# Substitutions in a minibinder against a Clostridium acetyltransferase

Target, an acetyltransferase from Clostridium (possibly one domain of it): MKIIEFNEEENSKNLNRILLGHLAERTHLKTRNESSISLAAFEEDNYIGGITAQKVFETCFVDLLAVEKKYQELGVGRKLILELENEVKRHGCKKIFLTTQDYQARRFYEKMGYSVVFELNDIPFKGTTRIFLIKGV

Starting binder, 70 residues: MTKREQQLEAMAEVMAPLEVTGDFGGENGQIYAALLSLLNEVSIEELRETAEKSSPEARVVLEQVIEEKS

Computed backbone of the complex, before any changes:
């Protein structure tokens, strides 16, 4: 065991991780009802887009969604979301959350049946808005 | 559920996966802190009423907030 001076910001991040991990462990969230979902789209062996999400109990939160620029506007994003919806529905999911800072992406999700539930201001930067959308499945 | 209760439930539902992964890098830490701050401003009575109507994952988070406020 060694005790040394350490960067304050990095030390605080580790302490917060430990303390929040103890809370999650006490509530049993982490160990019982979580899973990851990862879907990819290919065009002839070329990766063209993907979606990842985290499911906790009955709720699925989309982590990442992206489609290669060459393949955008061809419905790949829509297909990835629909396949995610089918996958989580088979596993007892009742809600899907996703988030965006982009007005056009908001409209895209709204056309797919997602609705804004709340917004957080100044995340990640002052003057920006993080929009959260939900769909029941 | 009222629209306000739906929003409180949704905030807790966003916090749940962040607690599970422990990934507070980038925007995730900011999101979690903001949501926790908002929930801490809600009375214990309203948090309890919301938790009783909420999904399992939201209930867990809301009960954690209640416990910390107690």
């Amino acid at each position: 065991m060694k005790i040394i001076e350490f960067n304050e910001e990095e030390n605080s991040k580790n302490l917060n991780r430990i303390l929040l991990g103890h809370l999650a462990e006490r509530t049993h969230l982490k160990t019982r009802n979580e899973s990851s979902i990862s879907l990819a789209a290919f065009e002839e062996d070329n990766y063209i887009g993907g979606i990842t999400a985290q499911k906790v109990f009955e709720t699925c939160f989309v982590d990442l969604l992206a489609v290669e620029k060459k393949y955008q506007e061809l419905g790949v994003g829509r297909k990835l979301i629909l396949e995610l919806e089918n996958e989580v529905k088979r596993h007892g999911c009742k809600k899907i959350f996703l988030t965006t800072q982009d007005y056009q992406a908001r409209r895209f999700y709204e056309k797919m049946g997602y609705s804004v539930v709340f917004e957080l201001n100044d995340i990640p930067f002052k003057g920006t808005t993080r929009i959260f959308l939900i769909k029941g499945v | 559920m009222t629209k306000r209760e739906q929003q409180l439930e949704a905030m807790a539902e966003v916090m749940a996966p962040l607690e599970v992964t422990g990934d507070f890098g980038g925007e995730n830490g900011q999101i979690y802190a903001a949501l926790l701050s908002l929930l801490n401003e809600v009375s214990i009575e309203e948090l309890r009423e919301t938790a009783e109507k909420s999904s399992p994952e939201a209930r867990v988070v809301l009960e954690q907030v209640i416990e910390e406020k107690s």

The site centred on target strands bearing Val56, Phe61, Lys95, Phe97, Val117, Phe118, Leu120, Arg130 and Phe132. Loops supplied Phe57, Glu58, Ile123 and Pro124, and a helix supplied Leu23 and Thr27.

Every structure and binding effect described here was computed, not measured. All substitutions were in the binder, and each design was compared with its parent, the best design up to that point.

## Valine 14 to leucine

Val14, in binder helix 1, packed against target Phe61, Phe97, Phe118 and Phe132. With leucine, predicted binding deteriorated, and the parent was kept. Leu14 lost Phe97 while retaining the other rings. Leucine is longer and branches farther from the backbone, so it probably fitted this aromatic cluster less snugly.

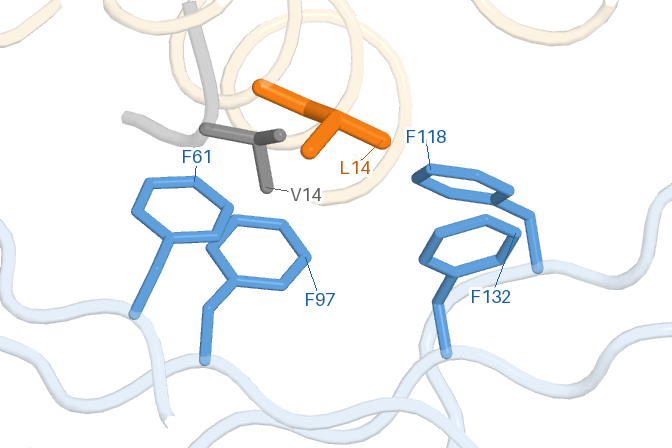
Valine 14 to leucine beside target Phe61, Phe97, Phe118 and Phe132, with the old side chain gray, the new one orange and target residues blue. Dashes in these pictures mark polar contacts in a single prediction; some don't hold up in repeat predictions, and the text doesn't count them.

## Valine 60 to phenylalanine

Val60, in binder helix 4, rested on target Thr27. Phenylalanine was expected to leave binding about as it was, and was not adopted. The ring additionally reached target Leu23 and Arg26, so there was apparently room, but more contact brought no clear benefit.

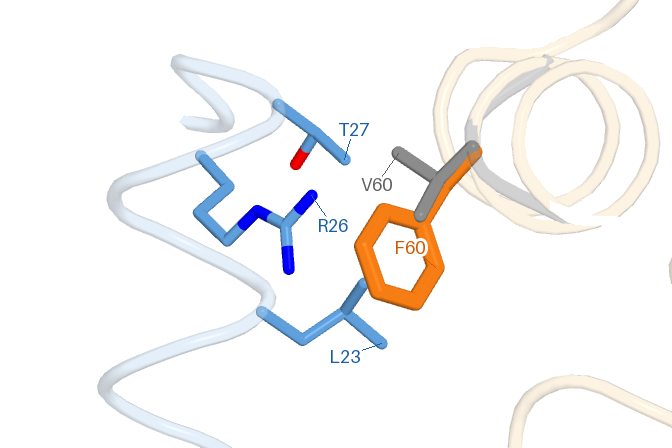
Valine 60 to phenylalanine near target Leu23, Arg26 and Thr27, with the old binder laid onto the new pose.

## Glutamate 9 to valine, alanine 10 to serine, glutamate 13 to serine

In helix 1, Glu9 and Glu13 formed salt bridges with target Lys95. Glu13 also touched target Phe97, and Ala10 lay against Phe97, Val117 and Phe118. The combination was a large downgrade to predicted binding and was dropped. The salt bridges vanished, while Ser10 kept alanine's neighbours. Lost charge pairing and a hydroxyl in nonpolar surroundings could both have contributed.

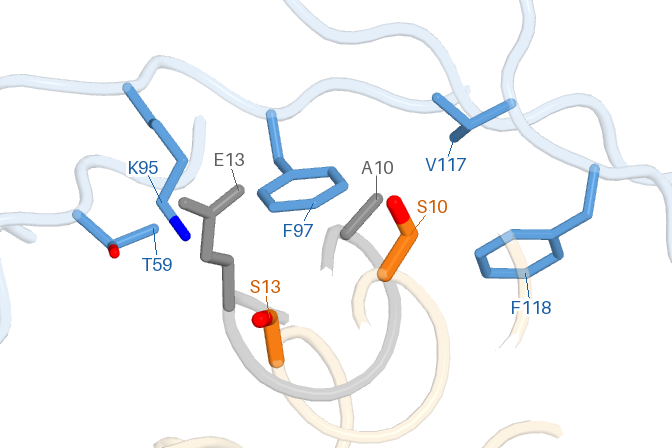
Alanine 10 to serine and glutamate 13 to serine, with target Thr59, Lys95, Phe97, Val117 and Phe118.

## Glutamate 19 to aspartate, glutamine 30 to leucine, glutamate 67 to lysine

Glu19 had no steady target contact. Gln30, in helix 2, packed against target Ile123 and Pro124 and hydrogen-bonded to the Pro124 backbone. Glu67, in helix 4, paired with target Arg26. All told, this variant was predicted to bind far more weakly and was discarded. It could not be placed reliably on the target. Leucine's side chain cannot hydrogen-bond and lysine might repel Arg26, but neither effect was isolated.

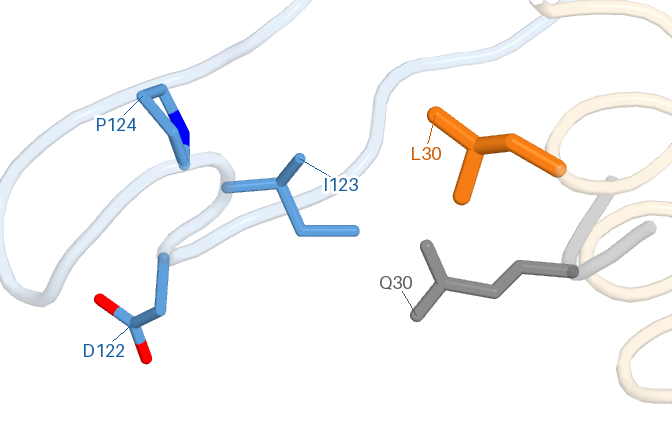
Glutamine 30 to leucine near target Asp122, Ile123 and Pro124.

## Glutamate 13 to phenylalanine

Glu13 lay against target Lys95 and Phe97, pairing with the lysine's charge. Predicted binding moved downward, so the parent stayed. Phe13 touched the same residues without the salt bridge, and binder Val14 lost target Phe61. Nonpolar packing apparently could not replace the charge pair.

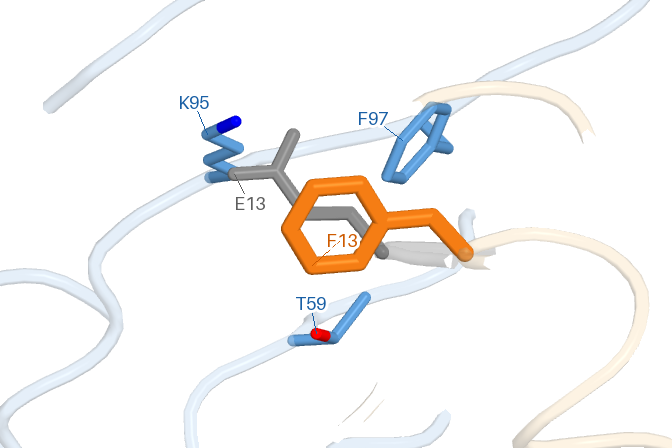
Glutamate 13 to phenylalanine beside target Thr59, Lys95 and Phe97.

## Glutamate 19 to phenylalanine, leucine 35 to phenylalanine, glutamate 67 to glutamine

Glu19 lacked a steady partner, Leu35 in helix 2 packed against target Phe118 and Leu120, and Glu67 paired with target Arg26. Predicted binding deteriorated sharply, and the set was dropped. No trustworthy binding arrangement emerged. Crowding by the added rings was possible, but no contacts were available to show it.

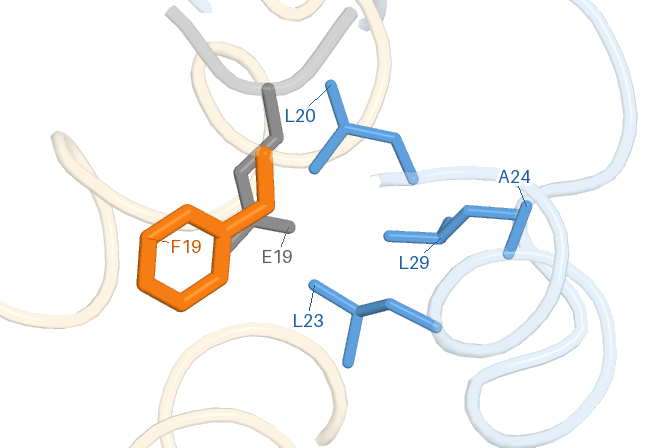
Glutamate 19 to phenylalanine near target Leu20, Leu23, Ala24 and Leu29.

## Isoleucine 31 to tyrosine

Ile31, in helix 2, touched target Leu120, Ile123 and Phe132. Tyrosine was expected to leave binding essentially unchanged, and isoleucine was retained. Tyr31 preserved that packing and added a hydrogen bond to target Arg130, while binder Glu67 lost its salt bridge to Arg26. The position seemed to tolerate a larger side chain, with gains and losses perhaps cancelling.

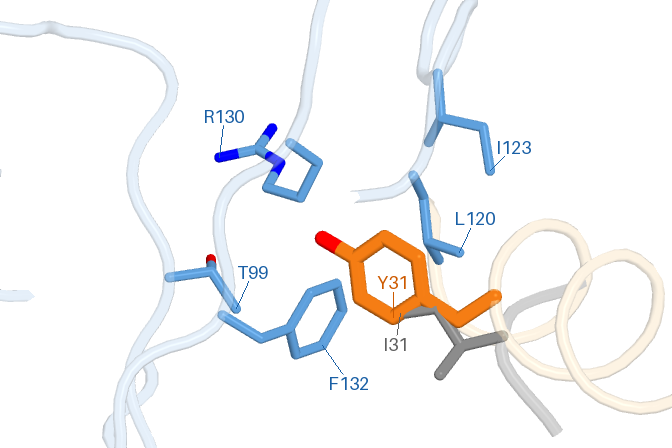
Isoleucine 31 to tyrosine among target Thr99, Leu120, Ile123, Arg130 and Phe132.

## Glutamate 68 to lysine

Glu68, near the end of helix 4, made no lasting target contact. The substitution was neutral for predicted binding and was not carried forward. Lys68 found no partner either, which probably explained why reversing the charge mattered so little.

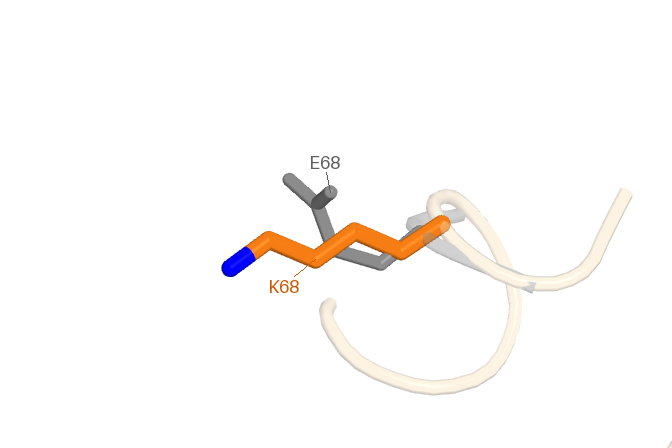
Glutamate 68 to lysine, with the old binder laid onto the new pose and no target residue close enough to draw.

## Glutamate 9 to arginine, glutamine 30 to leucine, glutamine 64 to glutamate

Glu9 paired with target Lys95, Gln30 held the target's Pro124 loop, and Gln64 in helix 4 only grazed target Leu23 and Thr27. Altogether, the variant was predicted to bind far more weakly and was set aside. Its position on the target was uncertain. Arg9 might have repelled Lys95, and Leu30 again came under suspicion, though it was never tested alone.

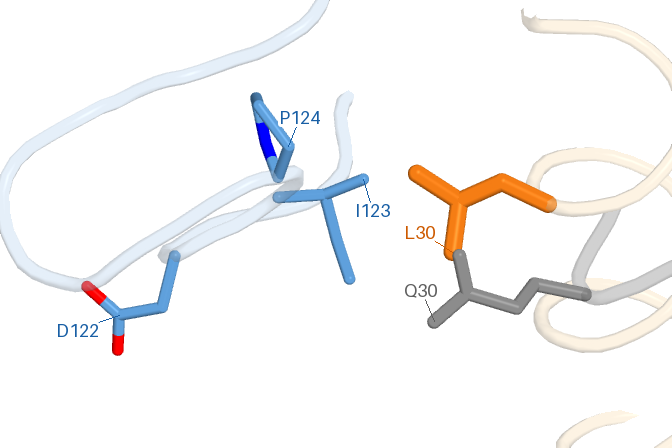
Glutamine 30 to leucine beside target Asp122, Ile123 and Pro124.

## Alanine 10 to isoleucine, glutamate 19 to valine, valine 20 to glutamine

Ala10 sat against target Phe97, Val117 and Phe118, and Glu19 had no regular partner. Val20 touched target Leu29, Lys30, Glu34 and Val56. Predicted binding fell steeply, and the parent remained. No dependable complex was obtained, leaving the cause open. Isoleucine may have overfilled alanine's space, or glutamine may have spoiled valine's packing.

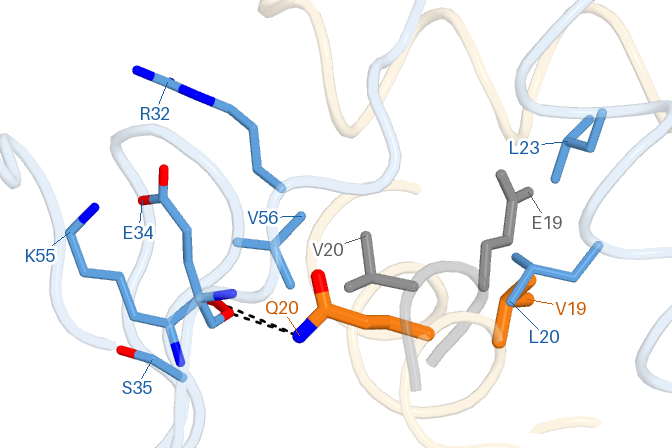
Valine 20 to glutamine and glutamate 19 to valine near target Leu20, Leu23, Arg32, Glu34, Ser35, Lys55 and Val56.

## Proline 17 to histidine

Pro17, in helix 1, touched only target Val56. Predicted binding improved, and this design became the parent. His17 kept Val56 and extended to target Gln54 and Phe61. Its polar, aromatic ring plausibly suited this mixed surface. Removing proline also restored a backbone hydrogen-bond donor, which may have steadied the helix.

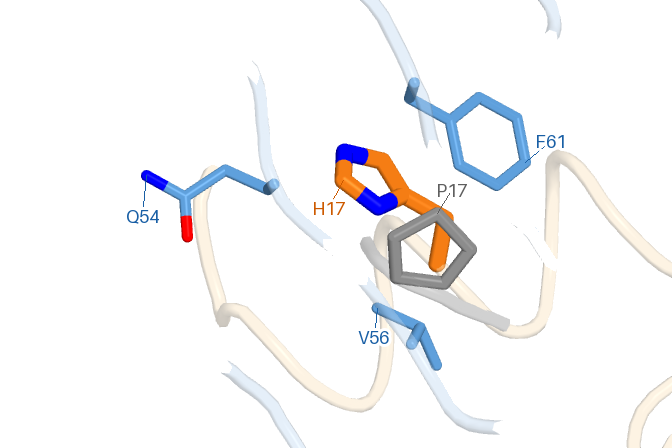
Proline 17 to histidine beside target Gln54, Val56 and Phe61.

## Alanine 16 to leucine, glutamate 57 to serine, valine 60 to isoleucine

Ala16, in helix 1, had no steady target contact. In helix 4, binder Glu57 touched target Phe57 and hydrogen-bonded to Thr59, while Val60 rested on target Thr27. The combination was expected to improve binding, and all three substitutions joined His17 in the new parent.

Leu16 now packed against target Phe57, and Ile60 added target Leu29. Binder Ser57 and the nearby loop residue Ser55 hydrogen-bonded to target Glu58. A small hydroxyl probably suited this acidic loop better than another carboxylate, but the credit could not be divided among the substitutions.

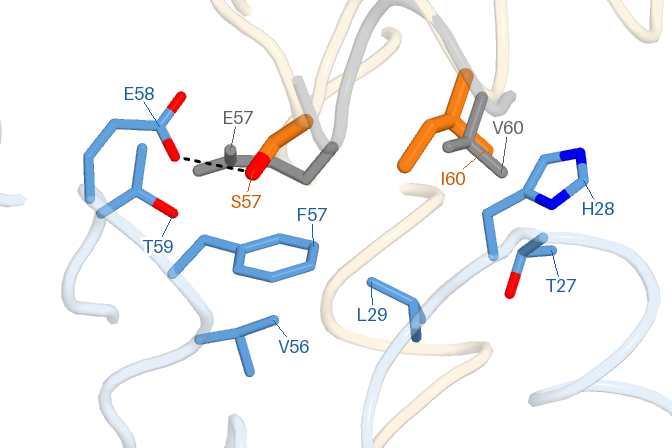
Glutamate 57 to serine and valine 60 to isoleucine near target Thr27, His28, Leu29, Val56, Phe57, Glu58 and Thr59.

## Valine 14 to methionine, glutamate 19 to leucine, glutamine 30 to arginine

Val14 now touched target Phe61, Phe97 and Phe132, Glu19 brushed target Leu20 and Leu23, and Gln30 held the target's Pro124 loop. The set was a downgrade to predicted binding and was dropped. Met14 lost Phe97, as leucine had, and Leu19 remained peripheral. Arg30 kept the hydrogen bond to Pro124 but lost the packing on Ile123 and Pro124. Either packing loss could have mattered.

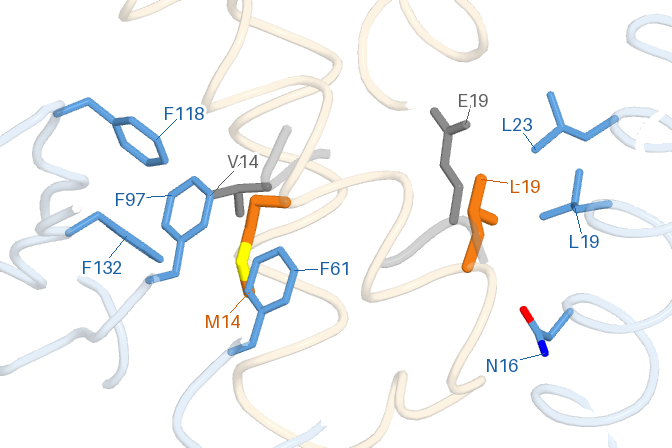
Valine 14 to methionine and glutamate 19 to leucine, with target Asn16, Leu19, Leu23, Phe61, Phe97, Phe118 and Phe132.

## Glutamate 27 to arginine

Binder Glu27, in helix 2, touched target Pro124 and formed a salt bridge with Arg130. The arginine variant was predicted to bind more weakly, so glutamate stayed. Arg27 lost Pro124 and lay against Arg130, most likely turning an attraction into a repulsion.

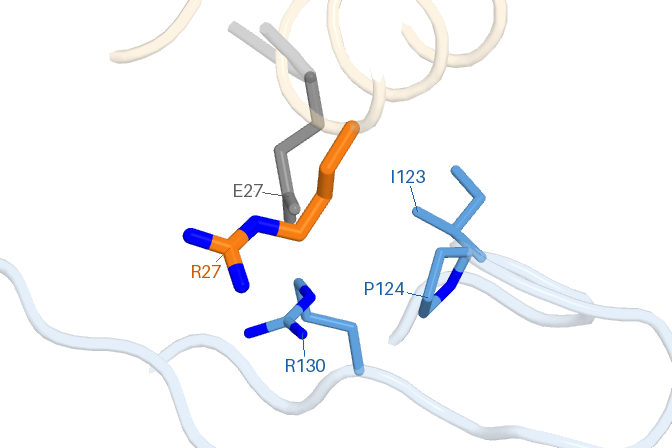
Glutamate 27 to arginine beside target Ile123, Pro124 and Arg130.

## Glutamate 9 to alanine, methionine 11 to glutamate, serine 55 to proline

Glu9 paired with target Lys95, Met11 in helix 1 packed on target Phe118, and Ser55 hydrogen-bonded to target Glu58. Predicted binding turned sharply downward, and the parent was kept. Ala9 and Pro55 gave up those polar interactions, Glu11 put a charge against Phe118, and binder Gln7 lost its packing and hydrogen bond with target Val117. The damage may have been cumulative.

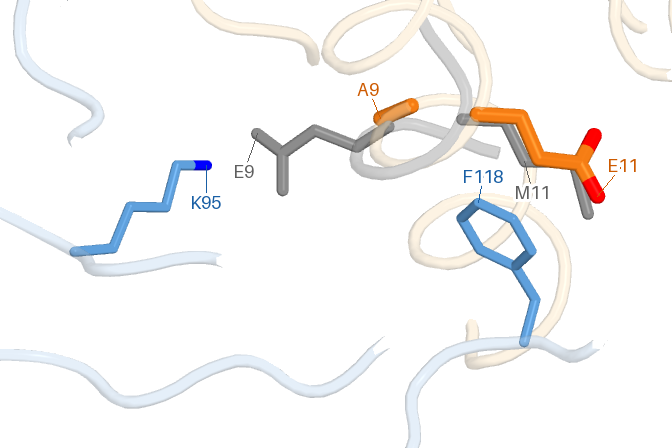
Methionine 11 to glutamate and glutamate 9 to alanine, with target Lys95 and Phe118.

## Alanine 10 to glutamate

Ala10 nestled against target Phe97, Val117 and Phe118. Predicted binding deteriorated greatly, and alanine was retained. Glu10 gained a salt bridge to target Lys95, but binder Glu9 lost its own, and position 10 no longer touched Phe118. A long, charged side chain probably fitted this nonpolar spot poorly. Together with the serine and isoleucine designs, this suggested a need for something both small and nonpolar.

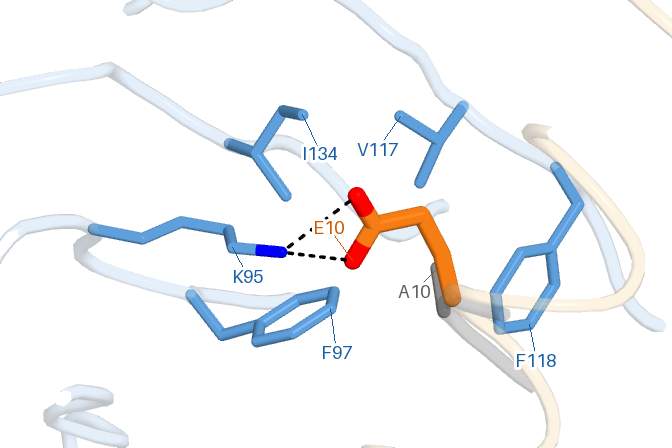
Alanine 10 to glutamate among target Lys95, Phe97, Val117, Phe118 and Ile134.

## Histidine 17 to threonine, valine 20 to histidine, isoleucine 31 to methionine

His17 touched target Gln54, Val56 and Phe61, Val20 touched target Glu34 and Val56, and Ile31 touched target Leu120, Ile123 and Phe132. The combination was expected to weaken binding greatly and was not kept. Thr17 retained only Phe61, His20 exchanged Glu34 for Arg32, and Met31 kept its neighbours while adding Arg130. Losing histidine's reach at position 17 was a plausible contributor, though not an isolated one.

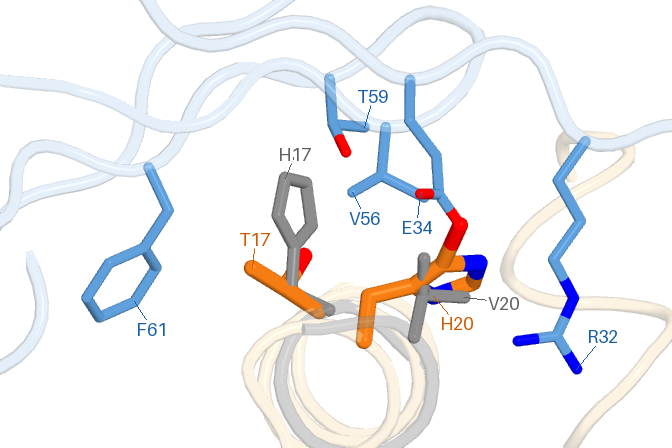
Valine 20 to histidine and histidine 17 to threonine near target Arg32, Glu34, Val56, Thr59 and Phe61, with the old binder laid onto the new pose.

## The resulting design and what the target favored

The best design overall: MTKREQQLEAMAEVMLHLEVTGDFGGENGQIYAALLSLLNEVSIEELRETAEKSSPSARIVLEQVIEEKS

It carried Leu16, His17, Ser57 and Ile60. Its interface was modelled with confidence, and its predicted binding was far better than that of the starting binder.

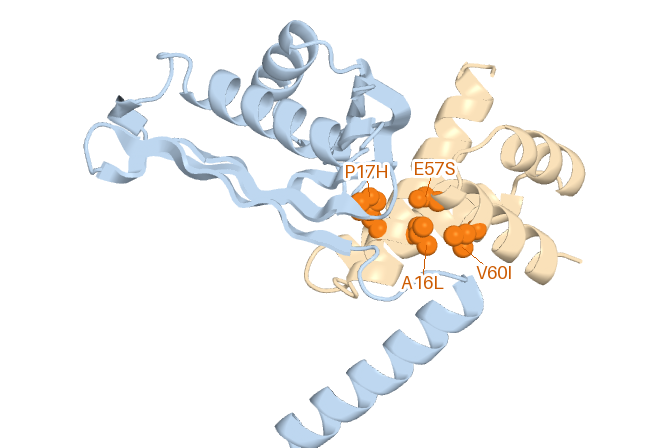
The whole final complex, with the target pale blue, the binder pale orange and side chains that differ from the start as orange spheres.

The predictions favored compact nonpolar residues, binder Ala10 and Val14, against the target's phenylalanine cluster, with Met11, Ile31 and Leu35 covering the adjoining hydrophobic surface. They favored acidic residues at binder positions 9 and 13 facing target Lys95, and at 27 facing Arg130, with the clearest evidence for 13 and 27. Binder Gln30 offered the Pro124 loop both packing and a hydrogen bond.

Predicted gains came around target residues 54 to 61 and the nearby Leu29, from histidine at binder position 17 and from Leu16, Ser57 and Ile60 as a group. The predictions argued against charge at position 10, longer side chains at 14, an aromatic ring in place of Glu13, and positive charge facing Arg130. Aromatic rings at binder positions 31 and 60 were tolerated, but their extra contacts did not improve predicted binding.